# Designing a minibinder against the repressor Rex

The target was the redox-sensing transcriptional repressor Rex from a Pirellulales bacterium, possibly a single domain of it.

Target sequence: MSPDSGKPKSGRDIKTLINDIENFLGYNDVSDAIVVGVGHLGEAFMRYKGFSEFGLNVLAGFDLDETKIGKKVDGKEIFSMDKMSNLISRLKVNIAILTVPSDAANAVSKLLVSSGIKAIWNFATIHLDVPEDIVVENVNLASSLAVLSHKLNKKILKENK

Starting binder: SEIERLQSEIERILDRLLEIASDEDMKIVFKLAMYYDYSEYNEEMLEALLEEAEEVLEEFENQ

Co-folded model of the target and the binder:
Amino acid sequence: MSPDSGKPKSGRDIKTLINDIENFLGYNDVSDAIVVGVGHLGEAFMRYKGFSEFGLNVLAGFDLDETKIGKKVDGKEIFSMDKMSNLISRLKVNIAILTVPSDAANAVSKLLVSSGIKAIWNFATIHLDVPEDIVVENVNLASSLAVLSHKLNKKILKENK
Amino acid sequence: SEIERLQSEIERILDRLLEIASDEDMKIVFKLAMYYDYSEYNEEMLEALLEEAEEVLEEFENQ
């Protein structure tokens, strides 16, 4: 299996990440995106109003959880995963925010690529096996979690005294 | 179970934070949500996460 191509980048601002994706795609004033995996992080991305300042328009969410399908987050519907390929193709969606569980991330990324996605903002903490022409921005959870995890460890040690 | 209780409490707080956080404060919510969604849990880690989430919620509600 090929070695990973994503290096962790510490301290990235959300604004910087969005600008990098927009610069790569270059020619659109507005880029449409979808959220795939609507857990708490995915829902946060569906609610985040700051994307509009950078020309990023989150259209919809996708999930397998039947209790979520059909619901709306900030006026945006959560669709079944089996609708994803059709919606990407018909609406010409270029960007996917990937927030599925890590063990599903590679299968979903392959579906995204085959559906026409050009850029994946990967939060799933694993290497994605996708063609080289797909822009993948891997979020460095290790640096963010390392700070939070250190605080959690300190609290655990104090409570065990 | 205690793990299920802690998870339910953390999820309640995350839901509330998602409703009230300003765009500027959403970065803190992103970090908590990432940790909850992508970390493996034990009871000690969930207890510490709940305390952190409660502190953040208290700060947001005092804004």

However plausible they look, all structures and binding effects here were computed, not measured.

## Design 1: p.Met26Tyr + p.Lys27Glu

With p.Met26Tyr + p.Lys27Glu, the binder was predicted to rank above the starting design. On the binder's second helix, Met26 had rested against target Tyr48, whereas Tyr26 also reached Ala44 and Arg47. Glu27 made no lasting contact, and the pose shifted. The ring's wider coverage may have helped, though the changes were not separated. This became the running best.

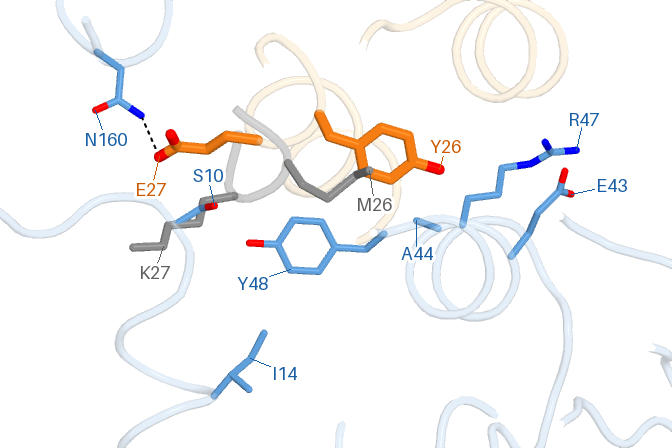
p.Met26Tyr + p.Lys27Glu near target Ala44, Arg47 and Tyr48, with old side chains gray, new ones orange and target residues blue. Each close-up shows one of several predicted models, with close polar atoms joined by dashes; the text follows the consensus of the predictions, so the two can differ.

## Design 2: p.Tyr38Gln

The p.Tyr38Gln variant's predicted grip was looser than before. Binder Tyr38 had lain against target Leu41, Thr99, Phe123, Ala124, Thr125 and Leu141, hydrogen-bonding to the backbone of Thr99 and Val100. In a shifted pose, Gln38 engaged only Phe123, including its backbone. In this setting, glutamine apparently replaced too little of what the ring had supplied, and Tyr38 stayed.

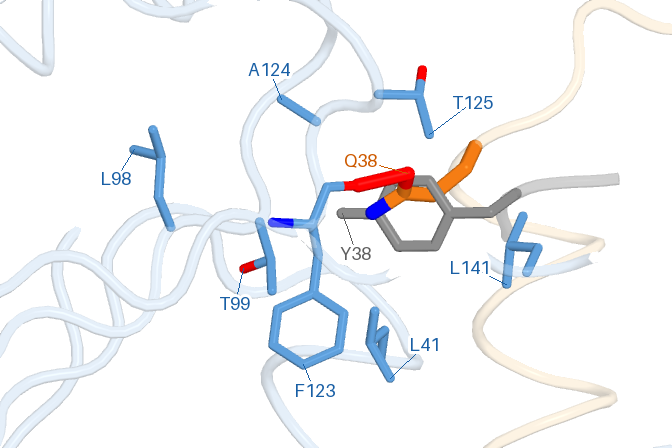
p.Tyr38Gln among target Thr99, Phe123, Ala124 and Thr125.

## Design 3: p.Asp37Phe + p.Ser39Asn

When p.Asp37Phe + p.Ser39Asn was assessed, the binder was predicted to underperform the running best by far. Binder Asp37 had hydrogen-bonded to target His40 and to the backbone of His40 and Leu41, while Ser39 only grazed Leu145. Phenylalanine cannot make those side-chain bonds, a possible cause, but the variant could not be placed reliably. Neither change was kept.

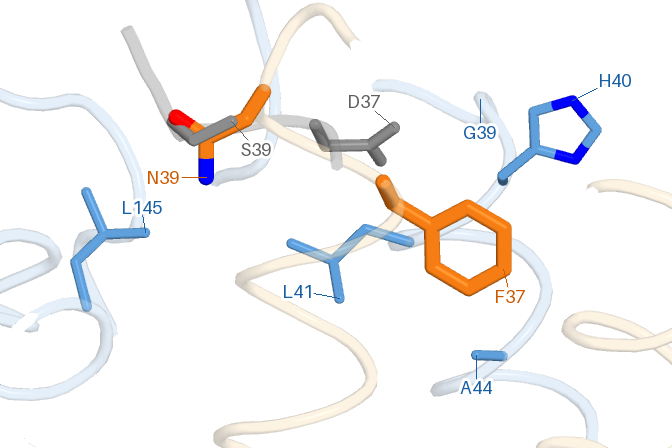
p.Asp37Phe + p.Ser39Asn near target His40, Leu41 and Leu145.

## Design 4: p.Asp37Gly + p.Glu51Ser

The pair p.Asp37Gly + p.Glu51Ser likely disfavored complex formation. Glycine removed the carboxylate that had bound target His40 and Leu41, and it also tends to destabilize helices. Glu51, on the binder's third helix, had had no persistent contact, so suspicion fell on position 37. The pose was too uncertain to confirm this, and both changes were dropped.

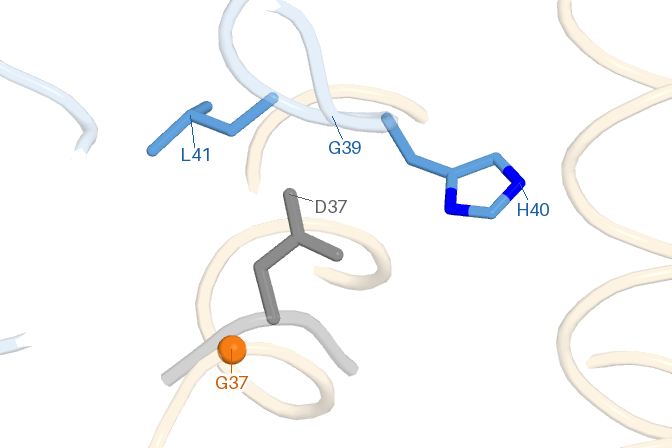
p.Asp37Gly beside target Gly39, His40 and Leu41.

## Design 5: p.Tyr26Phe + p.Met34Ala

For the binder carrying p.Tyr26Phe + p.Met34Ala, predicted association was favored over the running best. Phe26 still met target Ala44, Arg47 and Tyr48, so the hydroxyl seemed dispensable. Ala34, like the methionine, touched target Leu41 and Leu141. The binder shifted, bringing its Phe30 against target Ile14 and its Tyr35 against Ala142. Less bulk may have let the helix seat better. Both changes were carried forward.

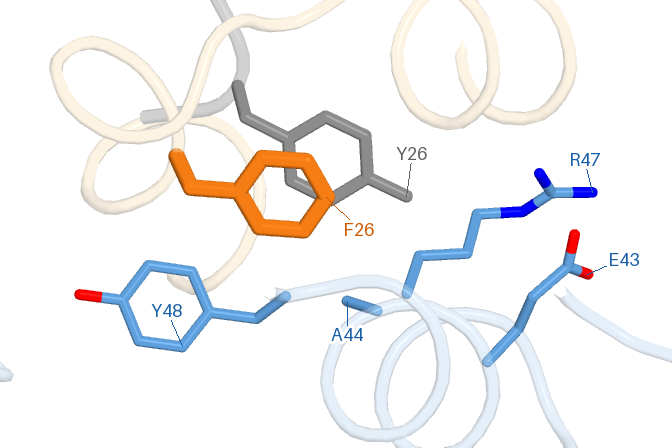
p.Tyr26Phe against target Ala44, Arg47 and Tyr48.

## Design 6: p.Leu14Phe + p.Phe30Val

The predicted effect of p.Leu14Phe + p.Phe30Val was to weaken binding. On the binder's first helix, Phe14 met target His40 as leucine had. Val30 retained target Leu41 and Phe45 but lost Ile14, Ala44 and Tyr48, and binder Asp23 let go of Lys49. Valine was perhaps too short for this hydrophobic patch. The running best stood.

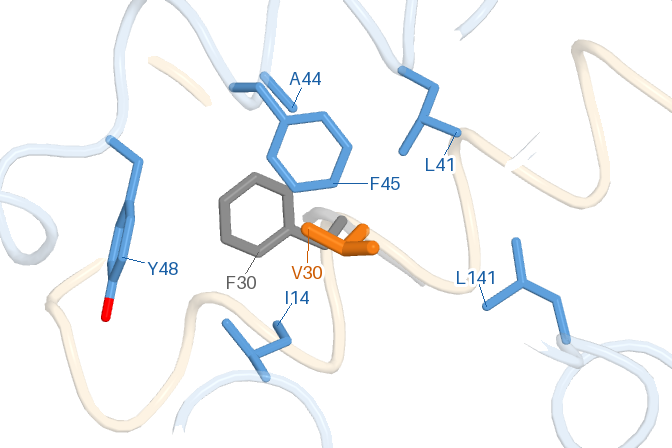
p.Phe30Val among target Ile14, Leu41, Ala44, Phe45 and Tyr48.

## Design 7: p.Tyr35Val + p.Asp37Leu

With p.Tyr35Val + p.Asp37Leu, the binder likely ranked below the running best. As the pose moved, binder position 35 traded target Ala142 and Leu145 for Leu148. Leu37 touched target Pro101 but gave up the hydrogen bonds to His40 and Leu41. Losing polar anchoring for a small hydrophobic contact may have been the cost. The pair was discarded.

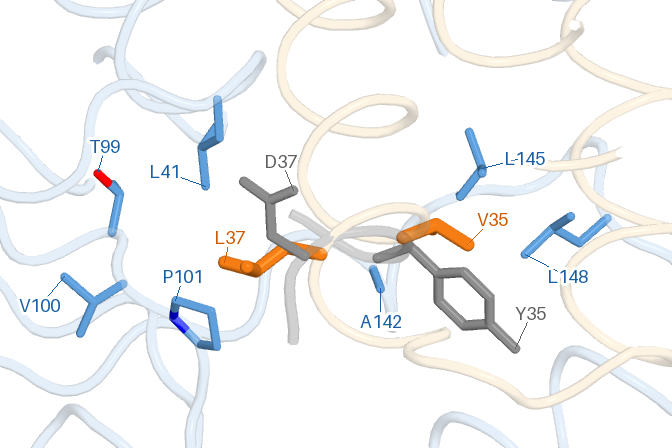
p.Tyr35Val + p.Asp37Leu near target Pro101, Ala142, Leu145 and Leu148.

## Design 8: p.Phe30Ile + p.Asp37His

The p.Phe30Ile + p.Asp37His variant's modelled grip was tighter than before. Ile30 lost target Leu41 and Ala44 but kept Ile14, Phe45 and Tyr48. His37 left target His40 to lie against Leu41, Thr99 and Phe123, bonding to the Phe123 backbone. In the new pose, binder Glu27 bonded to target Tyr48 and binder Asp15 to His40. Histidine's ability to both pack and hydrogen-bond may have mattered, although neither change was tested alone. This became the running best.

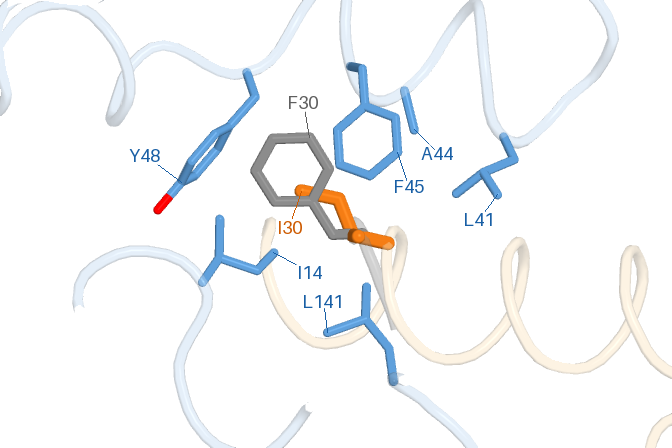
p.Phe30Ile among target Ile14, Leu41, Phe45 and Tyr48.

## Design 9: p.Tyr36Ser + p.Tyr38Phe

On assessment of p.Tyr36Ser + p.Tyr38Phe, the binder fell far short of the running best in the predictions. Binder Tyr36 had only brushed target His40. Tyr38, by now, had bonded to the target's Val139 backbone and lain against Phe123, Thr125, Asn140 and Ala142. Phe38 touched just Thr125 and Leu141 in a shifted pose, suggesting that this site needed a polar tip. Both tyrosines stayed.

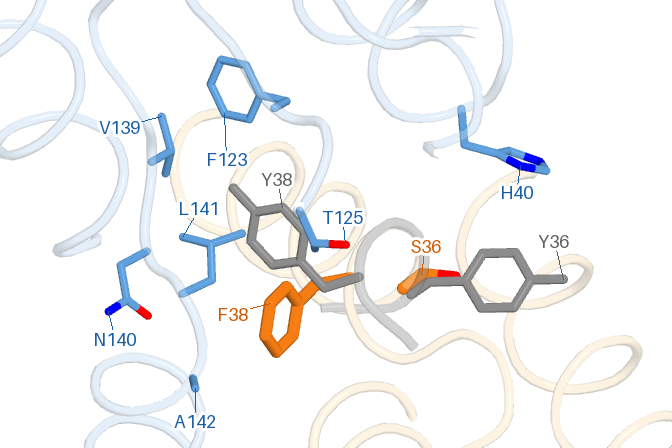
p.Tyr36Ser + p.Tyr38Phe near target His40, Thr125, Val139 and Leu141.

## Design 10: p.Asp23Leu + p.Glu27Asp

The pair p.Asp23Leu + p.Glu27Asp was predicted to disfavor complex formation strongly. Binder Leu23 reached target Tyr48, where the aspartate had skimmed Lys49. However, the shorter Asp27 lost its bond to Tyr48 and, with the pose altered, sat by target Ser10 and Ile14, close to Asp13. The missing bond and the like-charge repulsion could both have contributed. Neither change was kept.

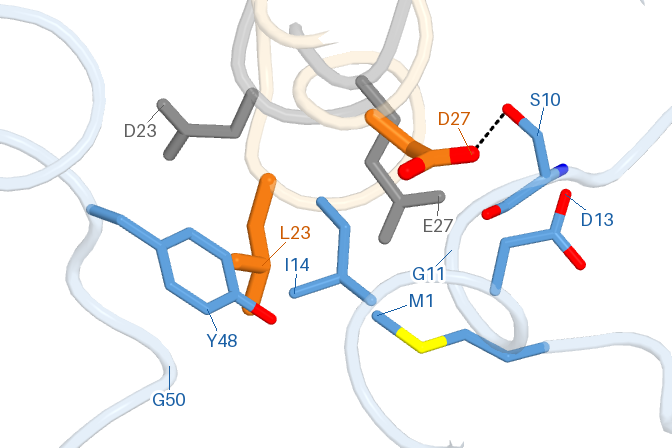
p.Asp23Leu + p.Glu27Asp near target Ser10, Asp13, Ile14 and Tyr48.

## Design 11: p.Glu40Phe

For the binder carrying p.Glu40Phe, predicted association was on par with the running best. Glu40, in the loop after the binder's second helix, had hydrogen-bonded to target Ser102, whereas Phe40 found no stable partner. That bond was evidently worth little, perhaps because water competed for it. Glu40 was retained.

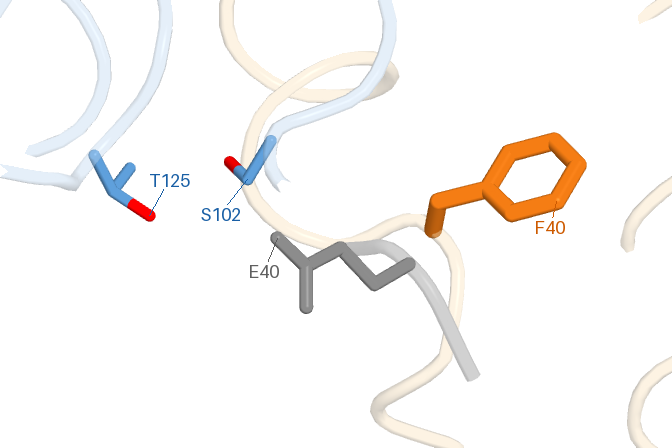
p.Glu40Phe near target Ser102 and Thr125.

## Design 12: p.Tyr38Gln

What p.Tyr38Gln did to predicted binding here was strengthen it. Tyr38 had bonded to the target backbone at Val139 alone. The glutamine amide, both donor and acceptor, reached the backbone of Phe123, Val139 and Leu141 while resting on Thr125. Binder Glu40 gained a bond to Thr125, though His37 lost its own to Phe123.

The same change had hurt in design 2. The intervening changes had shifted the binder, presumably bringing these backbone groups within reach. Gln38 was carried forward.

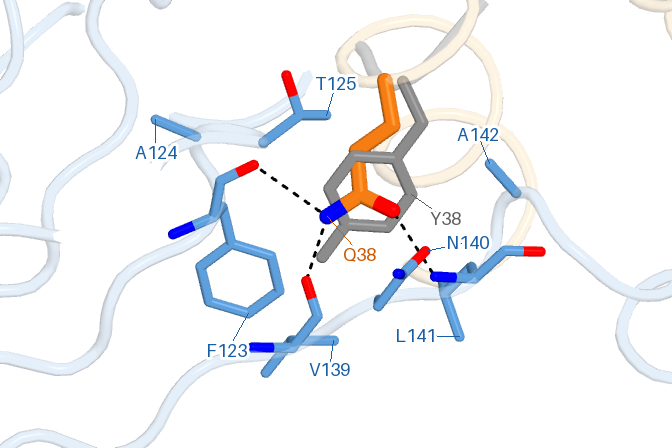
p.Tyr38Gln among target Phe123, Thr125, Val139 and Leu141.

## Design 13: p.Tyr35Met

With p.Tyr35Met, the binder likely ranked alongside the running best. Binder Tyr35 had made only glancing contacts, while the flexible Met35 settled against target Leu141, Ser144 and Leu145 as the pose shifted. The contacts did not explain why this closer packing brought no gain. Tyr35 stayed.

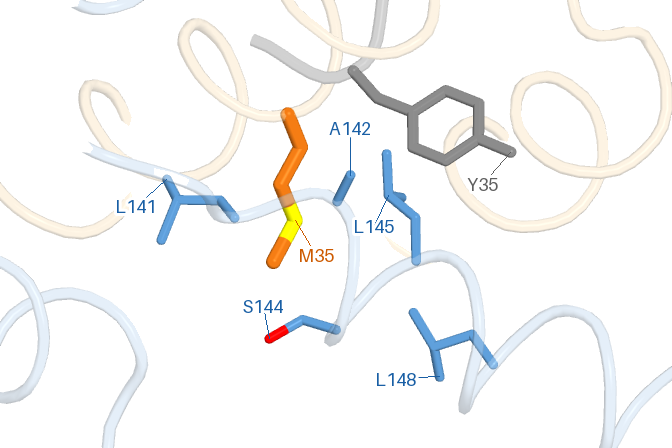
p.Tyr35Met beside target Leu141, Ser144 and Leu145.

## Design 14: p.Lys31Arg + p.Ala33Arg

The p.Lys31Arg + p.Ala33Arg variant's predicted grip was much looser than before. Binder position 31 remained peripheral. Ala33 had sat against target Leu41, and Arg33 added packing and a backbone bond at His40. Yet on the binder's first helix, Leu14 and Asp15 lost His40, and Leu18 lost Glu43. The long arginine may have crowded that helix away. The pair was dropped.

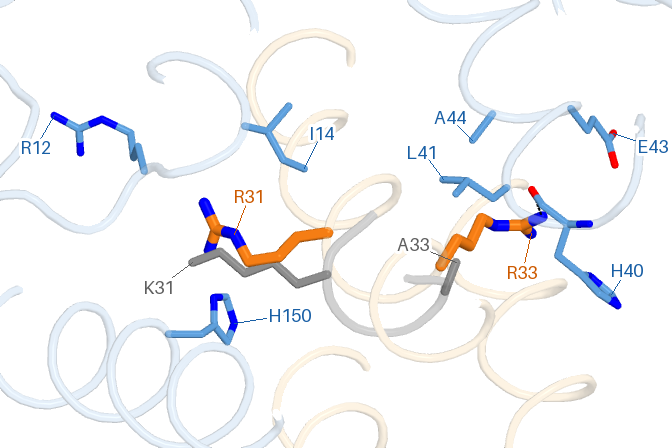
p.Lys31Arg + p.Ala33Arg near target Arg12, Ile14, His40 and Leu41.

## Design 15: p.Gln38Asn + p.Glu52Asp

Assessed with p.Gln38Asn + p.Glu52Asp, the binder was predicted to underperform the running best. Each side chain lost a methylene. Asn38 kept the bond to the target's Phe123 backbone but missed Val139 and Leu141, while Asp52, on the binder's third helix, no longer touched target Leu148. Shorter reach was the likely problem, and the longer residues stayed.

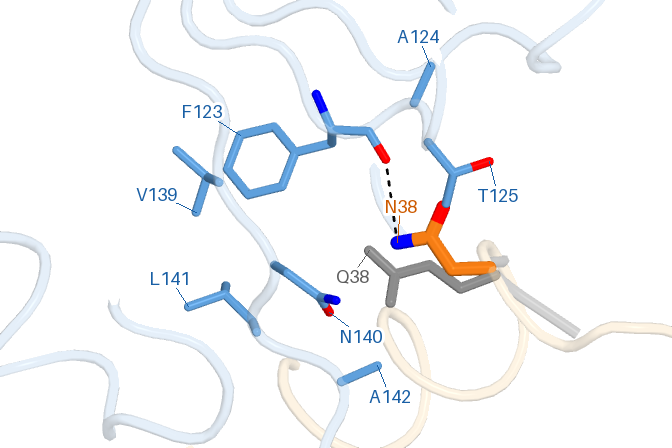
p.Gln38Asn among target Phe123, Thr125, Val139 and Leu141.

## Design 16: p.Glu11Asp + p.Asp15Glu

The pair p.Glu11Asp + p.Asp15Glu likely left complex formation unaffected. Binder Asp11 gained a hydrogen bond to target His40, while Glu15 lost one and scarcely touched it. The histidine seemed simply to have exchanged acidic partners. The running best was unchanged.

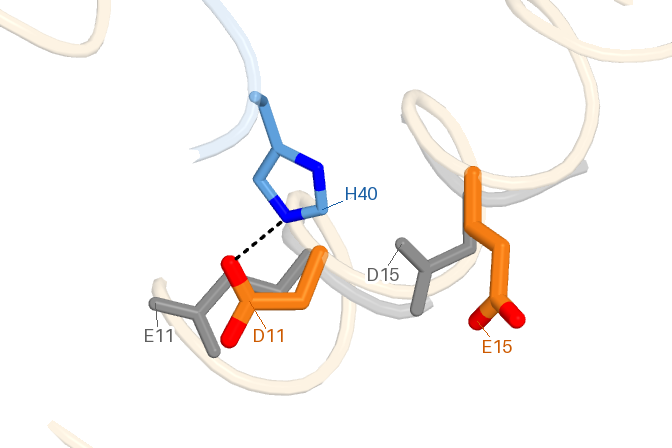
p.Glu11Asp + p.Asp15Glu around target His40.

## Design 17: p.Glu11Leu + p.Glu52Phe

For the binder carrying p.Glu11Leu + p.Glu52Phe, predicted association was heavily disfavored relative to the running best. Leu11 still met target His40 and Phe52 still met target Leu148, although the pose shifted. These contacts did not explain the drop, and the loss of negative charge remained only a possible cause. Neither change was kept.

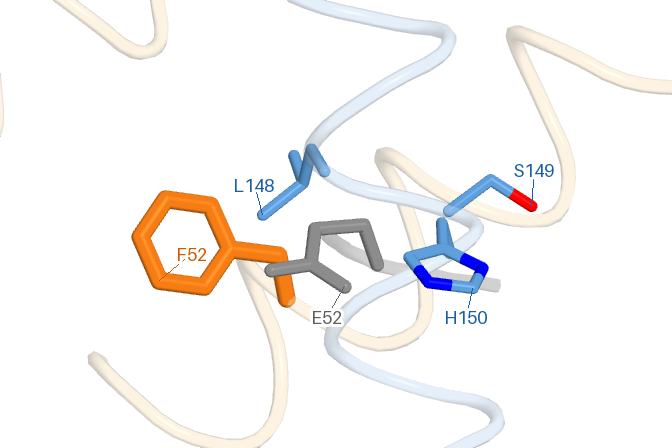
p.Glu52Phe near target Leu148, Ser149 and His150.

## The best design

Design 12 was the best overall, predicted to bind far better than the start, with a confidently modelled interface. It carried p.Met26Phe + p.Lys27Glu + p.Phe30Ile + p.Met34Ala + p.Asp37His + p.Tyr38Gln.

Final binder: SEIERLQSEIERILDRLLEIASDEDFEIVIKLAAYYHQSEYNEEMLEALLEEAEEVLEEFENQ

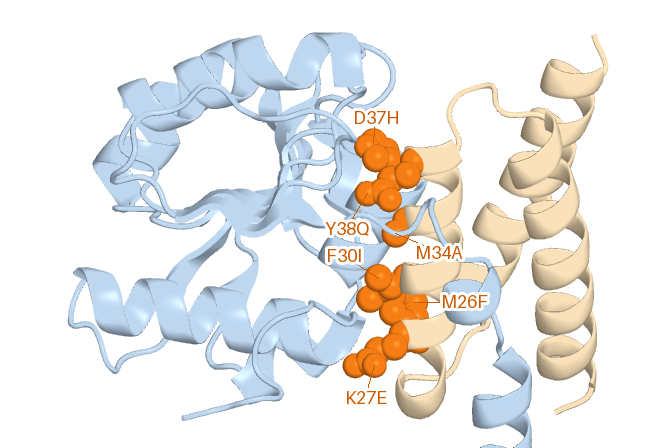
The final complex, with the target pale blue, the binder pale orange and side chains that differ from the start as orange spheres.

## What the predictions favored for Rex

The binder's second helix carried most of the interface. The predictions favored an aromatic ring at 26 against target Ala44, Arg47 and Tyr48, a glutamate at 27 reaching Tyr48, and a hydrophobe larger than valine at 30 against Phe45 and Tyr48. Alanines suited 33 and 34, beside target Leu41. At 37 they favored histidine, which could both pack and bond. At 38, once the rest was in place, they favored glutamine, spanning the target backbone at Phe123, Val139 and Leu141. The first helix held target His40 with Leu14 and an acid at 11 or 15.

Only Gln38's benefit was isolated, so the other preferences were inferred from paired changes. With that caveat, the predictions argued against shortening 27 or Gln38, phenylalanine at 37 or 38, leucine or glycine at 37, arginine at 33, and hydrophobes replacing the glutamates at 11 and 52 together.